Tuning a nanobody against a clostridial helix-turn-helix protein

The starting design is a nanobody that lies across the helices of its target, a helix-turn-helix domain-containing protein from Clostridia, using its framework as well as its three CDR loops. The structures and binding effects described here are plausible, but all are computed predictions and none is a measurement.

Target sequence: MYDDKAKIRDELIMTLTAELPVMRARLGMSQEVMASAIGVSRQTYSAIETRTKKMSWTMFMALIAVLDMNEATSVMLDQIPDFIQTIRQLTEKK

Starting nanobody: DVQLVESGGGLVQPGGSLRLSCAASESISSINLLAWYRQGPGEQRELVAVISSGGHTLSADSVKGRFTISRDNAKNMVYLLMSNLRPEDTAVYYCNRHTRAPWGQGTQVTVSS

The predicted pose of the binder on its target:
């Protein structure tokens, strides 16, 4: 049960990481601007996009907050199968 | 759905401090991410700071070192401690659990001499 949530978080992180360069480009944002919006260094942000470093869950959720506030990238998030639904299930316990 | 109500805003001089509060209608202990956002006059809403259920935080560069997000799961409260306030911090501040939850009324912070 505990391991299941960690596995799901890792899968969400991998999925977002793969889409991140395209979504950032859709926003017209440089890596520096996106990094600044969520409070990480540009070097850290670049390492995430190149998969040299793994995105933390906190960084994942901050990026989702930024991407979902903009309509163009919010639509792109909706087009990823089950992605938003899975995020909501992880953040809401019954 | 969990309801989140913001409070604690007001008029403050540059360099001043305020603590914003976000009261939840239900337990927040299991909510993975809670965040503060703000929207200045004529601007788009922007992320200010996030806090995870594990207590990890990130803050936008524009407020880093000046604003601190915290959570008190026992009281179902999220806080934003703002210090060294600047005129550009003038905005309506919102607390939310995720980007697709309904936004509350927010709380106005005005930094003016």
């Amino acid at each position: 049960m505990y391991d299941d949530k960690a596995k799901i978080r890792d899968e969400l992180i991998m999925t977002l990481t793969a889409e991140l360069p395209v979504m950032r480009a859709r926003l017209g944002m440089s890596q520096e601007v996106m990094a600044s919006a969520i409070g990480v260094s540009r070097q850290t942000y670049s390492a995430i996009e190149t998969r040299t470093k793994k995105m933390s869950w906190t960084m994942f959720m901050a990026l989702i907050a930024v991407l979902d506030m903009n309509e163009a990238t919010s639509v792109m998030l909706d087009q990823i199968p089950d992605f938003i639904q899975t995020i909501r299930q992880l953040t809401e316990k019954k | 759905d969990v309801q989140l109500v913001e409070s604690g805003g007001g008029l403050v001089q540059p360099g001043g401090s305020l603590r914003l509060s976000c009261a939840a209608s239900e337990s927040i202990s299991s909510i993975n991410l809670l965040a503060w956002y703000r929207q200045g006059p004529g601007e788009q809403r922007e992320l200010v700071a996030v806090i995870s259920s594990g207590g990890h935080t990130l803050s936008a560069d524009s407020v880093k070192g000046r604003f601190t997000i915290s959570r008190d799961n026992a009281k179902n409260m999220v806080y934003l401690l703002m210090s060294n306030l600047r005129p550009e911090d003038t905005a309506v501040y919102y607390c939310n659990r995720h980007t697709r939850a309904p936004w509350g009324q927010g709380t106005q912070v005005t930094v003016s001499s």

Numbering runs sequentially along each chain, with no antibody scheme. The binder's L33, Y37, L47, V50 and L58 cover a largely nonpolar target surface that includes M59, M61, A62, A65, V66 and M69. Around this patch, CDR1 meets the target's W57 and T91, while CDR3 reaches its acidic D68, D78 and E92. Each mutant is an edit to the running best, initially this design, and is compared with it.

1. Q: What does R100N in CDR3 do? A: The modelled interaction gets much weaker. Arginine forms salt bridges with the target's D68 and D78, hydrogen-bonds to S74 and rests against I84. With asparagine, no reliable binding arrangement emerges. A short, neutral amide probably cannot span this site or complement its negative charge.

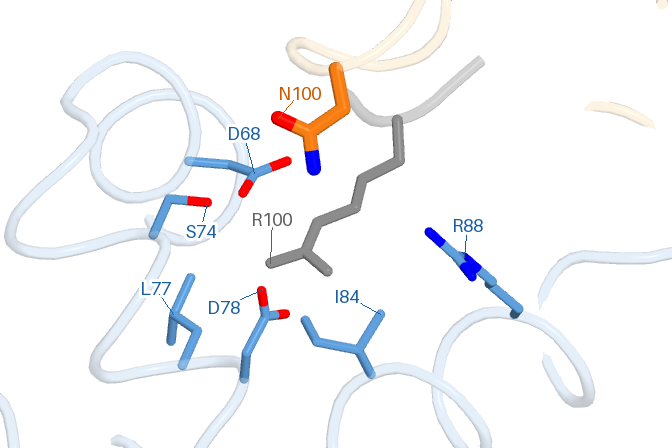
R100N is shown with the old side chain in gray, the new one in orange, and target residues including D68, S74, D78 and I84 in blue. Dashes in these pictures mark polar contacts in a single prediction; a bond that most other predictions lack is treated as absent in the text.

2. Q: How does N32L in CDR1 fare? A: It scores far below the running best. Asparagine hydrogen-bonds to the target's W57 and lies against T91, whereas the leucine mutant cannot be placed with confidence. Leucine is similar in size but its side chain cannot hydrogen-bond, which suggests that polarity matters here.

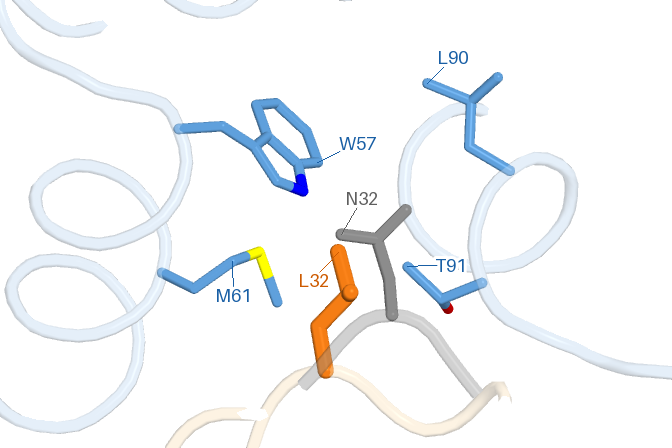
N32L is shown beside the target's W57, M61, L90 and T91.

3. Q: What follows from V50H in CDR2? A: The mutant scores well below the starting design. Valine sits against the target's A62, within the nonpolar patch, and histidine leaves the complex without a dependable pose. A larger, more polar ring is probably hard to accommodate so close to the helix.

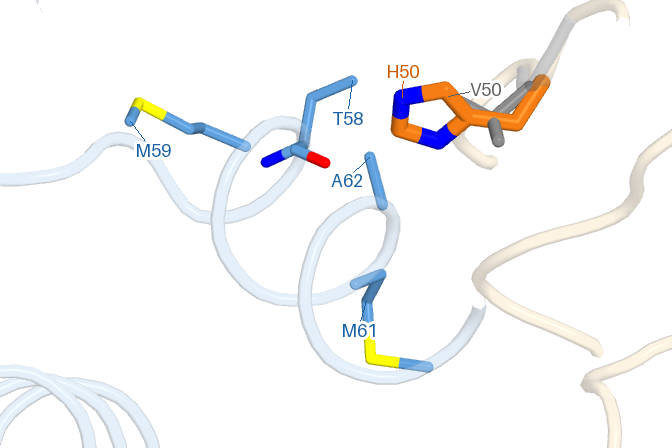
V50H is laid onto the earlier design's pose, near the target's T58, M59, M61 and A62.

4. Q: What is the effect of S59Y in CDR2? A: The modelled interaction weakens sharply. Serine only grazes the target's I38 and G39. Tyrosine gains a backbone-to-backbone hydrogen bond with G39, a bond that makes no use of its ring, while the binder's R97 stops resting against the target's E92. These small shifts do not explain so large a drop.

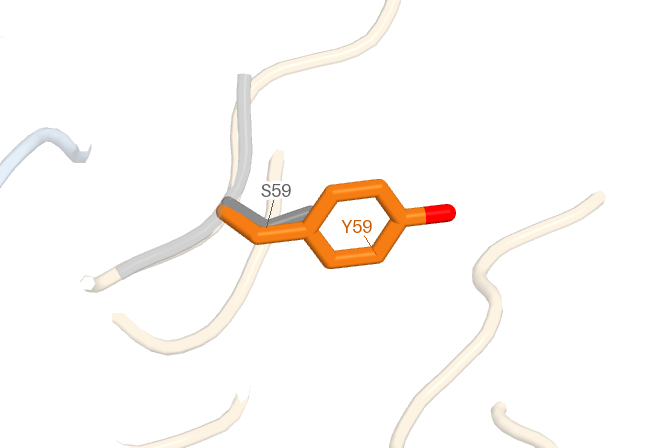
S59Y is shown with no target residue close enough to be drawn.

5. Q: How does I31L in CDR1 compare? A: The modelled interaction gets stronger, and this mutant becomes the running best. Isoleucine only brushes the target's T91, whereas leucine settles against E92, though the binder's R97 gives up its own packing there. Moving the side chain's branch point outward may let the same nonpolar bulk fit better just past the end of the target helix. I31L is carried forward.

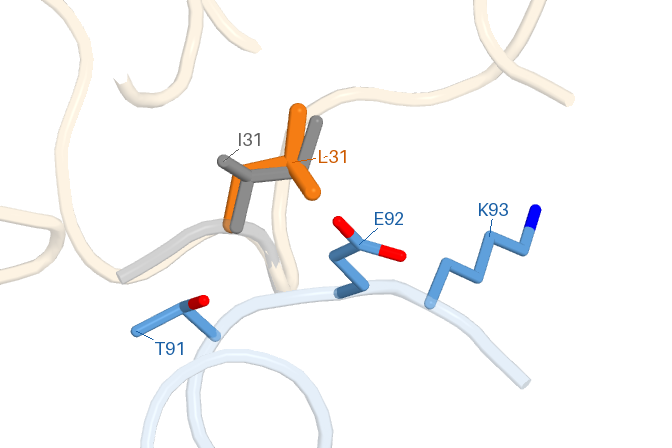
I31L is shown with the target's T91, E92 and K93.

6. Q: What happens with H98S in CDR3? A: It scores about level with the running best, and H98 stays. Serine keeps the hydrogen bond to the target's E92 and also packs against it, as the binder's R97 now does again. Meanwhile, the binder's T99 loses its contact with the target's A65 and its hydrogen bond to D68. The gains and losses plausibly cancel.

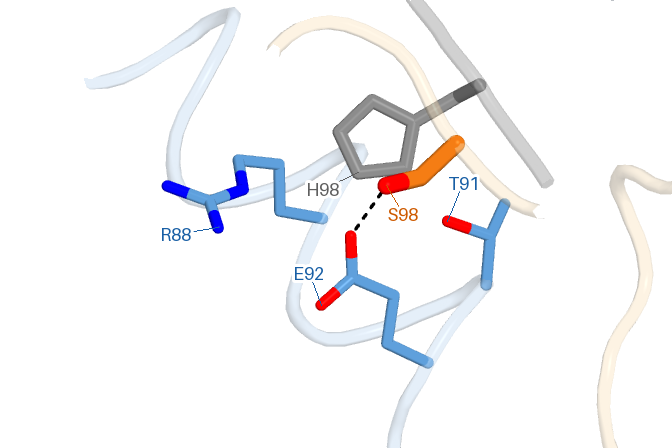
H98S is shown near the target's R88, T91 and E92.

7. Q: What does S59Y do with I31L in place? A: It again scores far below the running best. Serine's glancing contact with the target's I38 and G39 gives way to the same backbone bond with G39, this time with no loss elsewhere. The contacts leave the cause unclear, but they show that an added hydrogen bond need not improve a design.

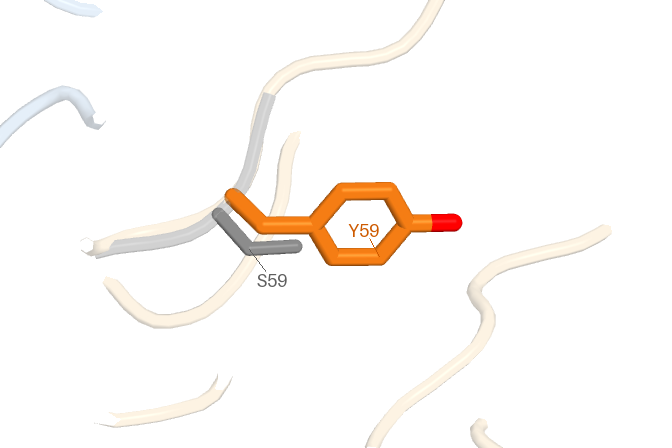
S59Y is shown in the design carrying I31L, with no target residue near enough to draw.

8. Q: Where does L58K in CDR2 leave the design? A: The modelled interaction becomes far weaker. In the running best, leucine lies against the target's T58 and M59, and with lysine the binder's placement turns uncertain. Lysine also has a hydrocarbon stretch, but its charged tip probably costs too much to shield from water on this surface.

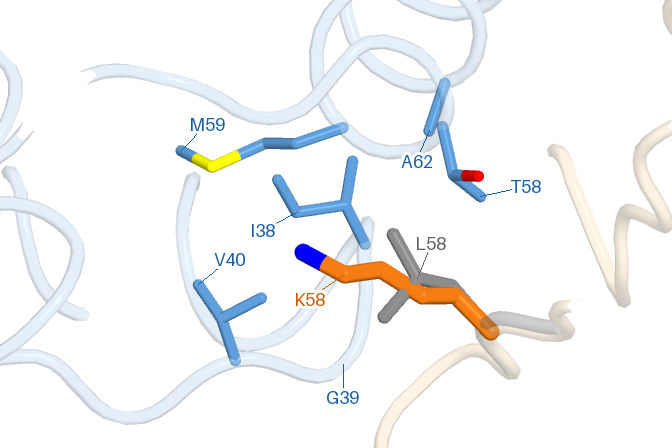
L58K is laid onto the earlier design's pose, with target residues including V40, T58 and M59.

9. Q: What comes of V50K in CDR2? A: This mutant scores far below the running best. Valine's contact with the target's A62 gives way to a complex with no trustworthy arrangement. Histidine and lysine are both larger and more polar than valine, so the position seems to favor a compact, nonpolar side chain, although these mutants cannot separate size from polarity.

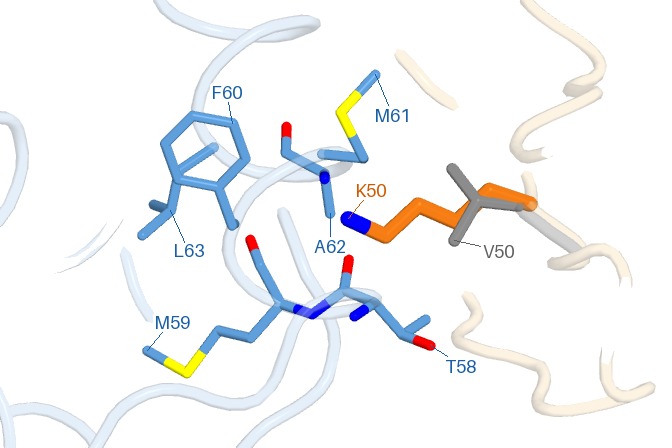
V50K is laid onto the earlier design's pose, beside the target's T58 through L63.

10. Q: How does the design respond to L33F in CDR1? A: The modelled interaction gets much weaker. Leucine rests on the target's M61. With phenylalanine the binder adopts a different pose, and the ring meets the target's E11, L12, D82, F83 and T86 instead. It may be too bulky for the original site, and touching more residues somewhere else is no sign of a better fit.

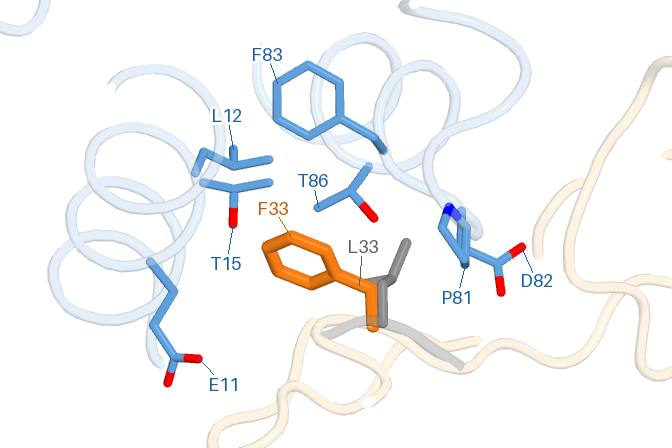
L33F is shown with the old binder laid onto the mutant's pose, near target residues including E11, L12, D82, F83 and T86.

11. Q: What does N32D in CDR1 bring? A: It scores above the running best and takes its place. In the design carrying I31L, asparagine hydrogen-bonds to the backbone of the target's L90 and leans on T91. Aspartate stays against T91 and forms a backbone-to-backbone hydrogen bond with it, while the binder's R97 gains a salt bridge to the target's E92. Since aspartate's new bond uses its main chain, the benefit may be indirect, through how the loop sits. N32D is carried forward with I31L.

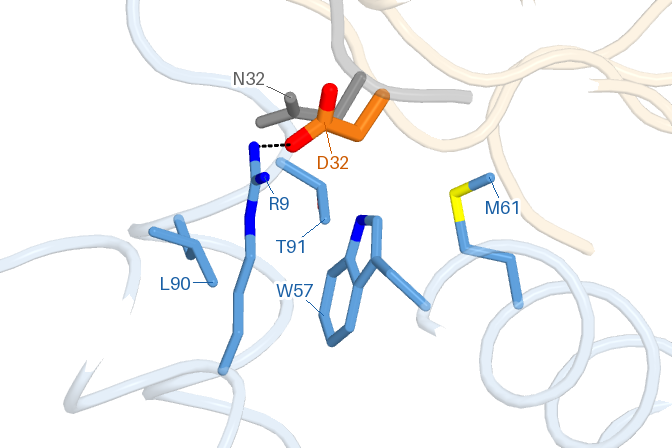
N32D is shown with the target's R9, W57, M61, L90 and T91.

12. Q: How does L33K in CDR1 turn out? A: It scores far below the running best. Leucine's nonpolar contact with the target's M61 is replaced by a binder with no well-defined position. Burying a charge beside methionine is probably costly. Taken with L33F, this suggests that the site needs both nonpolar character and moderate size.

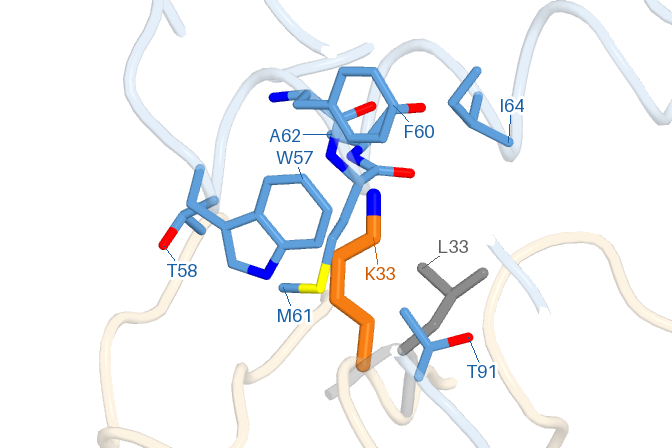
L33K is laid onto the earlier design's pose, among target residues including W57, M61 and A62.

13. Q: What does R100N do alongside I31L and N32D? A: Once more, the modelled interaction weakens greatly. Arginine still pairs with the target's D68 and D78, bonds to S74 and touches I84, and here it also lies against the target's positively charged R88. Asparagine would remove that like-charge pairing, yet it yields no convincing pose. The salt bridges and hydrogen bonds appear to outweigh any repulsion.

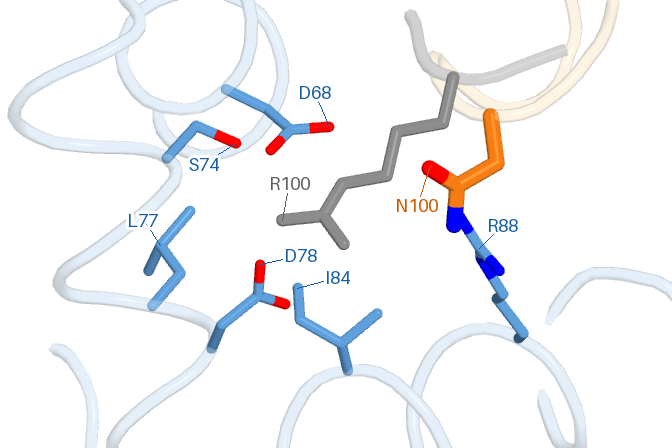
R100N is laid onto the earlier design's pose, with target residues including D68, S74, D78 and R88.

14. Q: What is the result of R97K in CDR3? A: The modelled interaction is essentially unchanged, and R97 is kept. Lysine makes the salt bridge to the target's E92 just as arginine does, and the binder's H98 picks up a contact with the target's R88. A positive charge on a long, flexible side chain seems to be enough here.

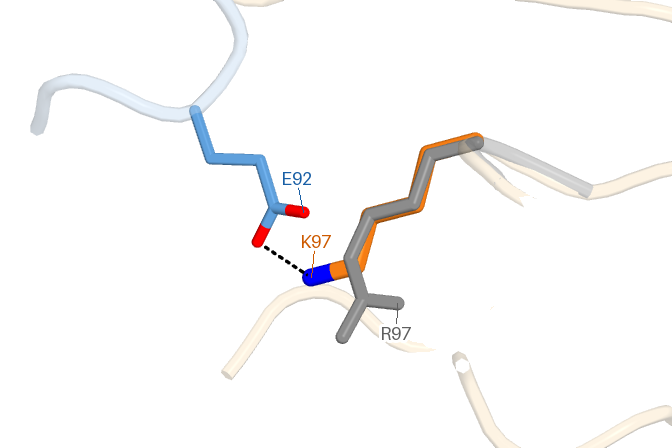
R97K is shown beside the target's E92.

15. Q: How does S53Y in CDR2 perform? A: It scores below the running best. Neither serine nor tyrosine holds a steady contact with the target. Elsewhere, however, the binder's D32 loses its backbone bond to the target's T91, and the binder's R97 loses its salt bridge to E92. The bulky ring may disturb the neighboring loops, so an edit can matter without making a contact of its own.

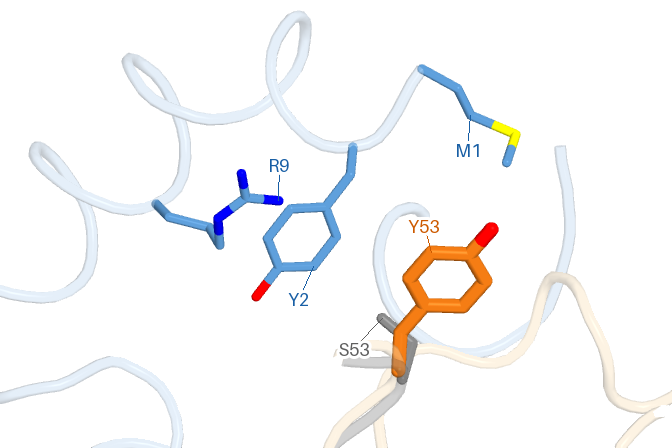
S53Y is shown with the target's M1, Y2 and R9.

16. Q: What happens with D32S in CDR1? A: The modelled interaction gets far weaker. Aspartate lies against the target's T91 and bonds to its backbone, while the serine mutant has no reliable placement. Serine has the same main-chain atoms, so the side chain evidently matters. Since leucine also fares poorly here, the position probably needs both the polarity and the reach of aspartate or asparagine.

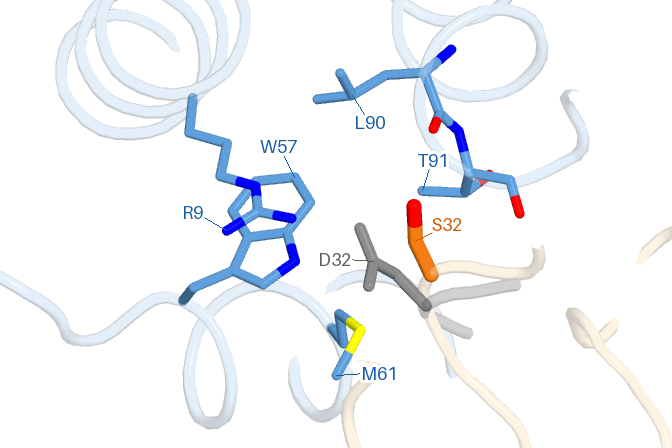
D32S is laid onto the earlier design's pose, near the target's R9, W57, M61, L90 and T91.

The best design overall carries I31L and N32D. It scores far above the starting design, and its interface is predicted with confidence.

Final nanobody: DVQLVESGGGLVQPGGSLRLSCAASESISSLDLLAWYRQGPGEQRELVAVISSGGHTLSADSVKGRFTISRDNAKNMVYLLMSNLRPEDTAVYYCNRHTRAPWGQGTQVTVSS

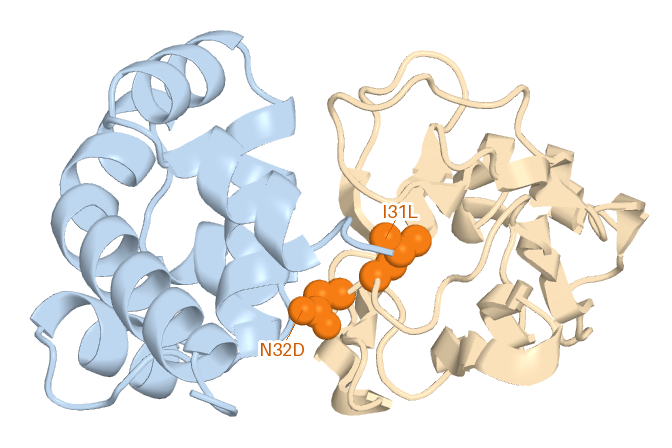
The whole final complex shows the target in pale blue and the binder in pale orange, with the side chains from I31L and N32D as orange spheres.

For this target, the predictions favor a closely fitted nonpolar center. The binder's L33 sits on the target's M61, V50 on A62, and L58 on V40, T58 and M59. The binder's framework residues Y37 and L47 extend this patch, and its D61 and K64 hydrogen-bond to the target's S36 and G39, though no mutant tests these framework contacts.

Toward the target's acidic residues, the predictions favor positive charge in CDR3. Arginine at binder position 100 reaches the target's D68, D78 and S74. The target's E92 is less selective, accepting arginine or lysine at binder position 97 and histidine or serine at 98. In CDR1, the preferred residues are leucine at 31 and aspartate at 32, set against the target's E92 and T91, and the binder's unedited E26 forms a salt bridge with the target's K94.

The predictions argue against lysine at binder positions 33, 50 and 58, against the rings tried at 33, 50, 53 and 59, against leucine or serine at 32, and against trading R100 for a short, neutral side chain. They favor keeping the nonpolar center and R100 intact while refining CDR1 with side chains of nearly the same size.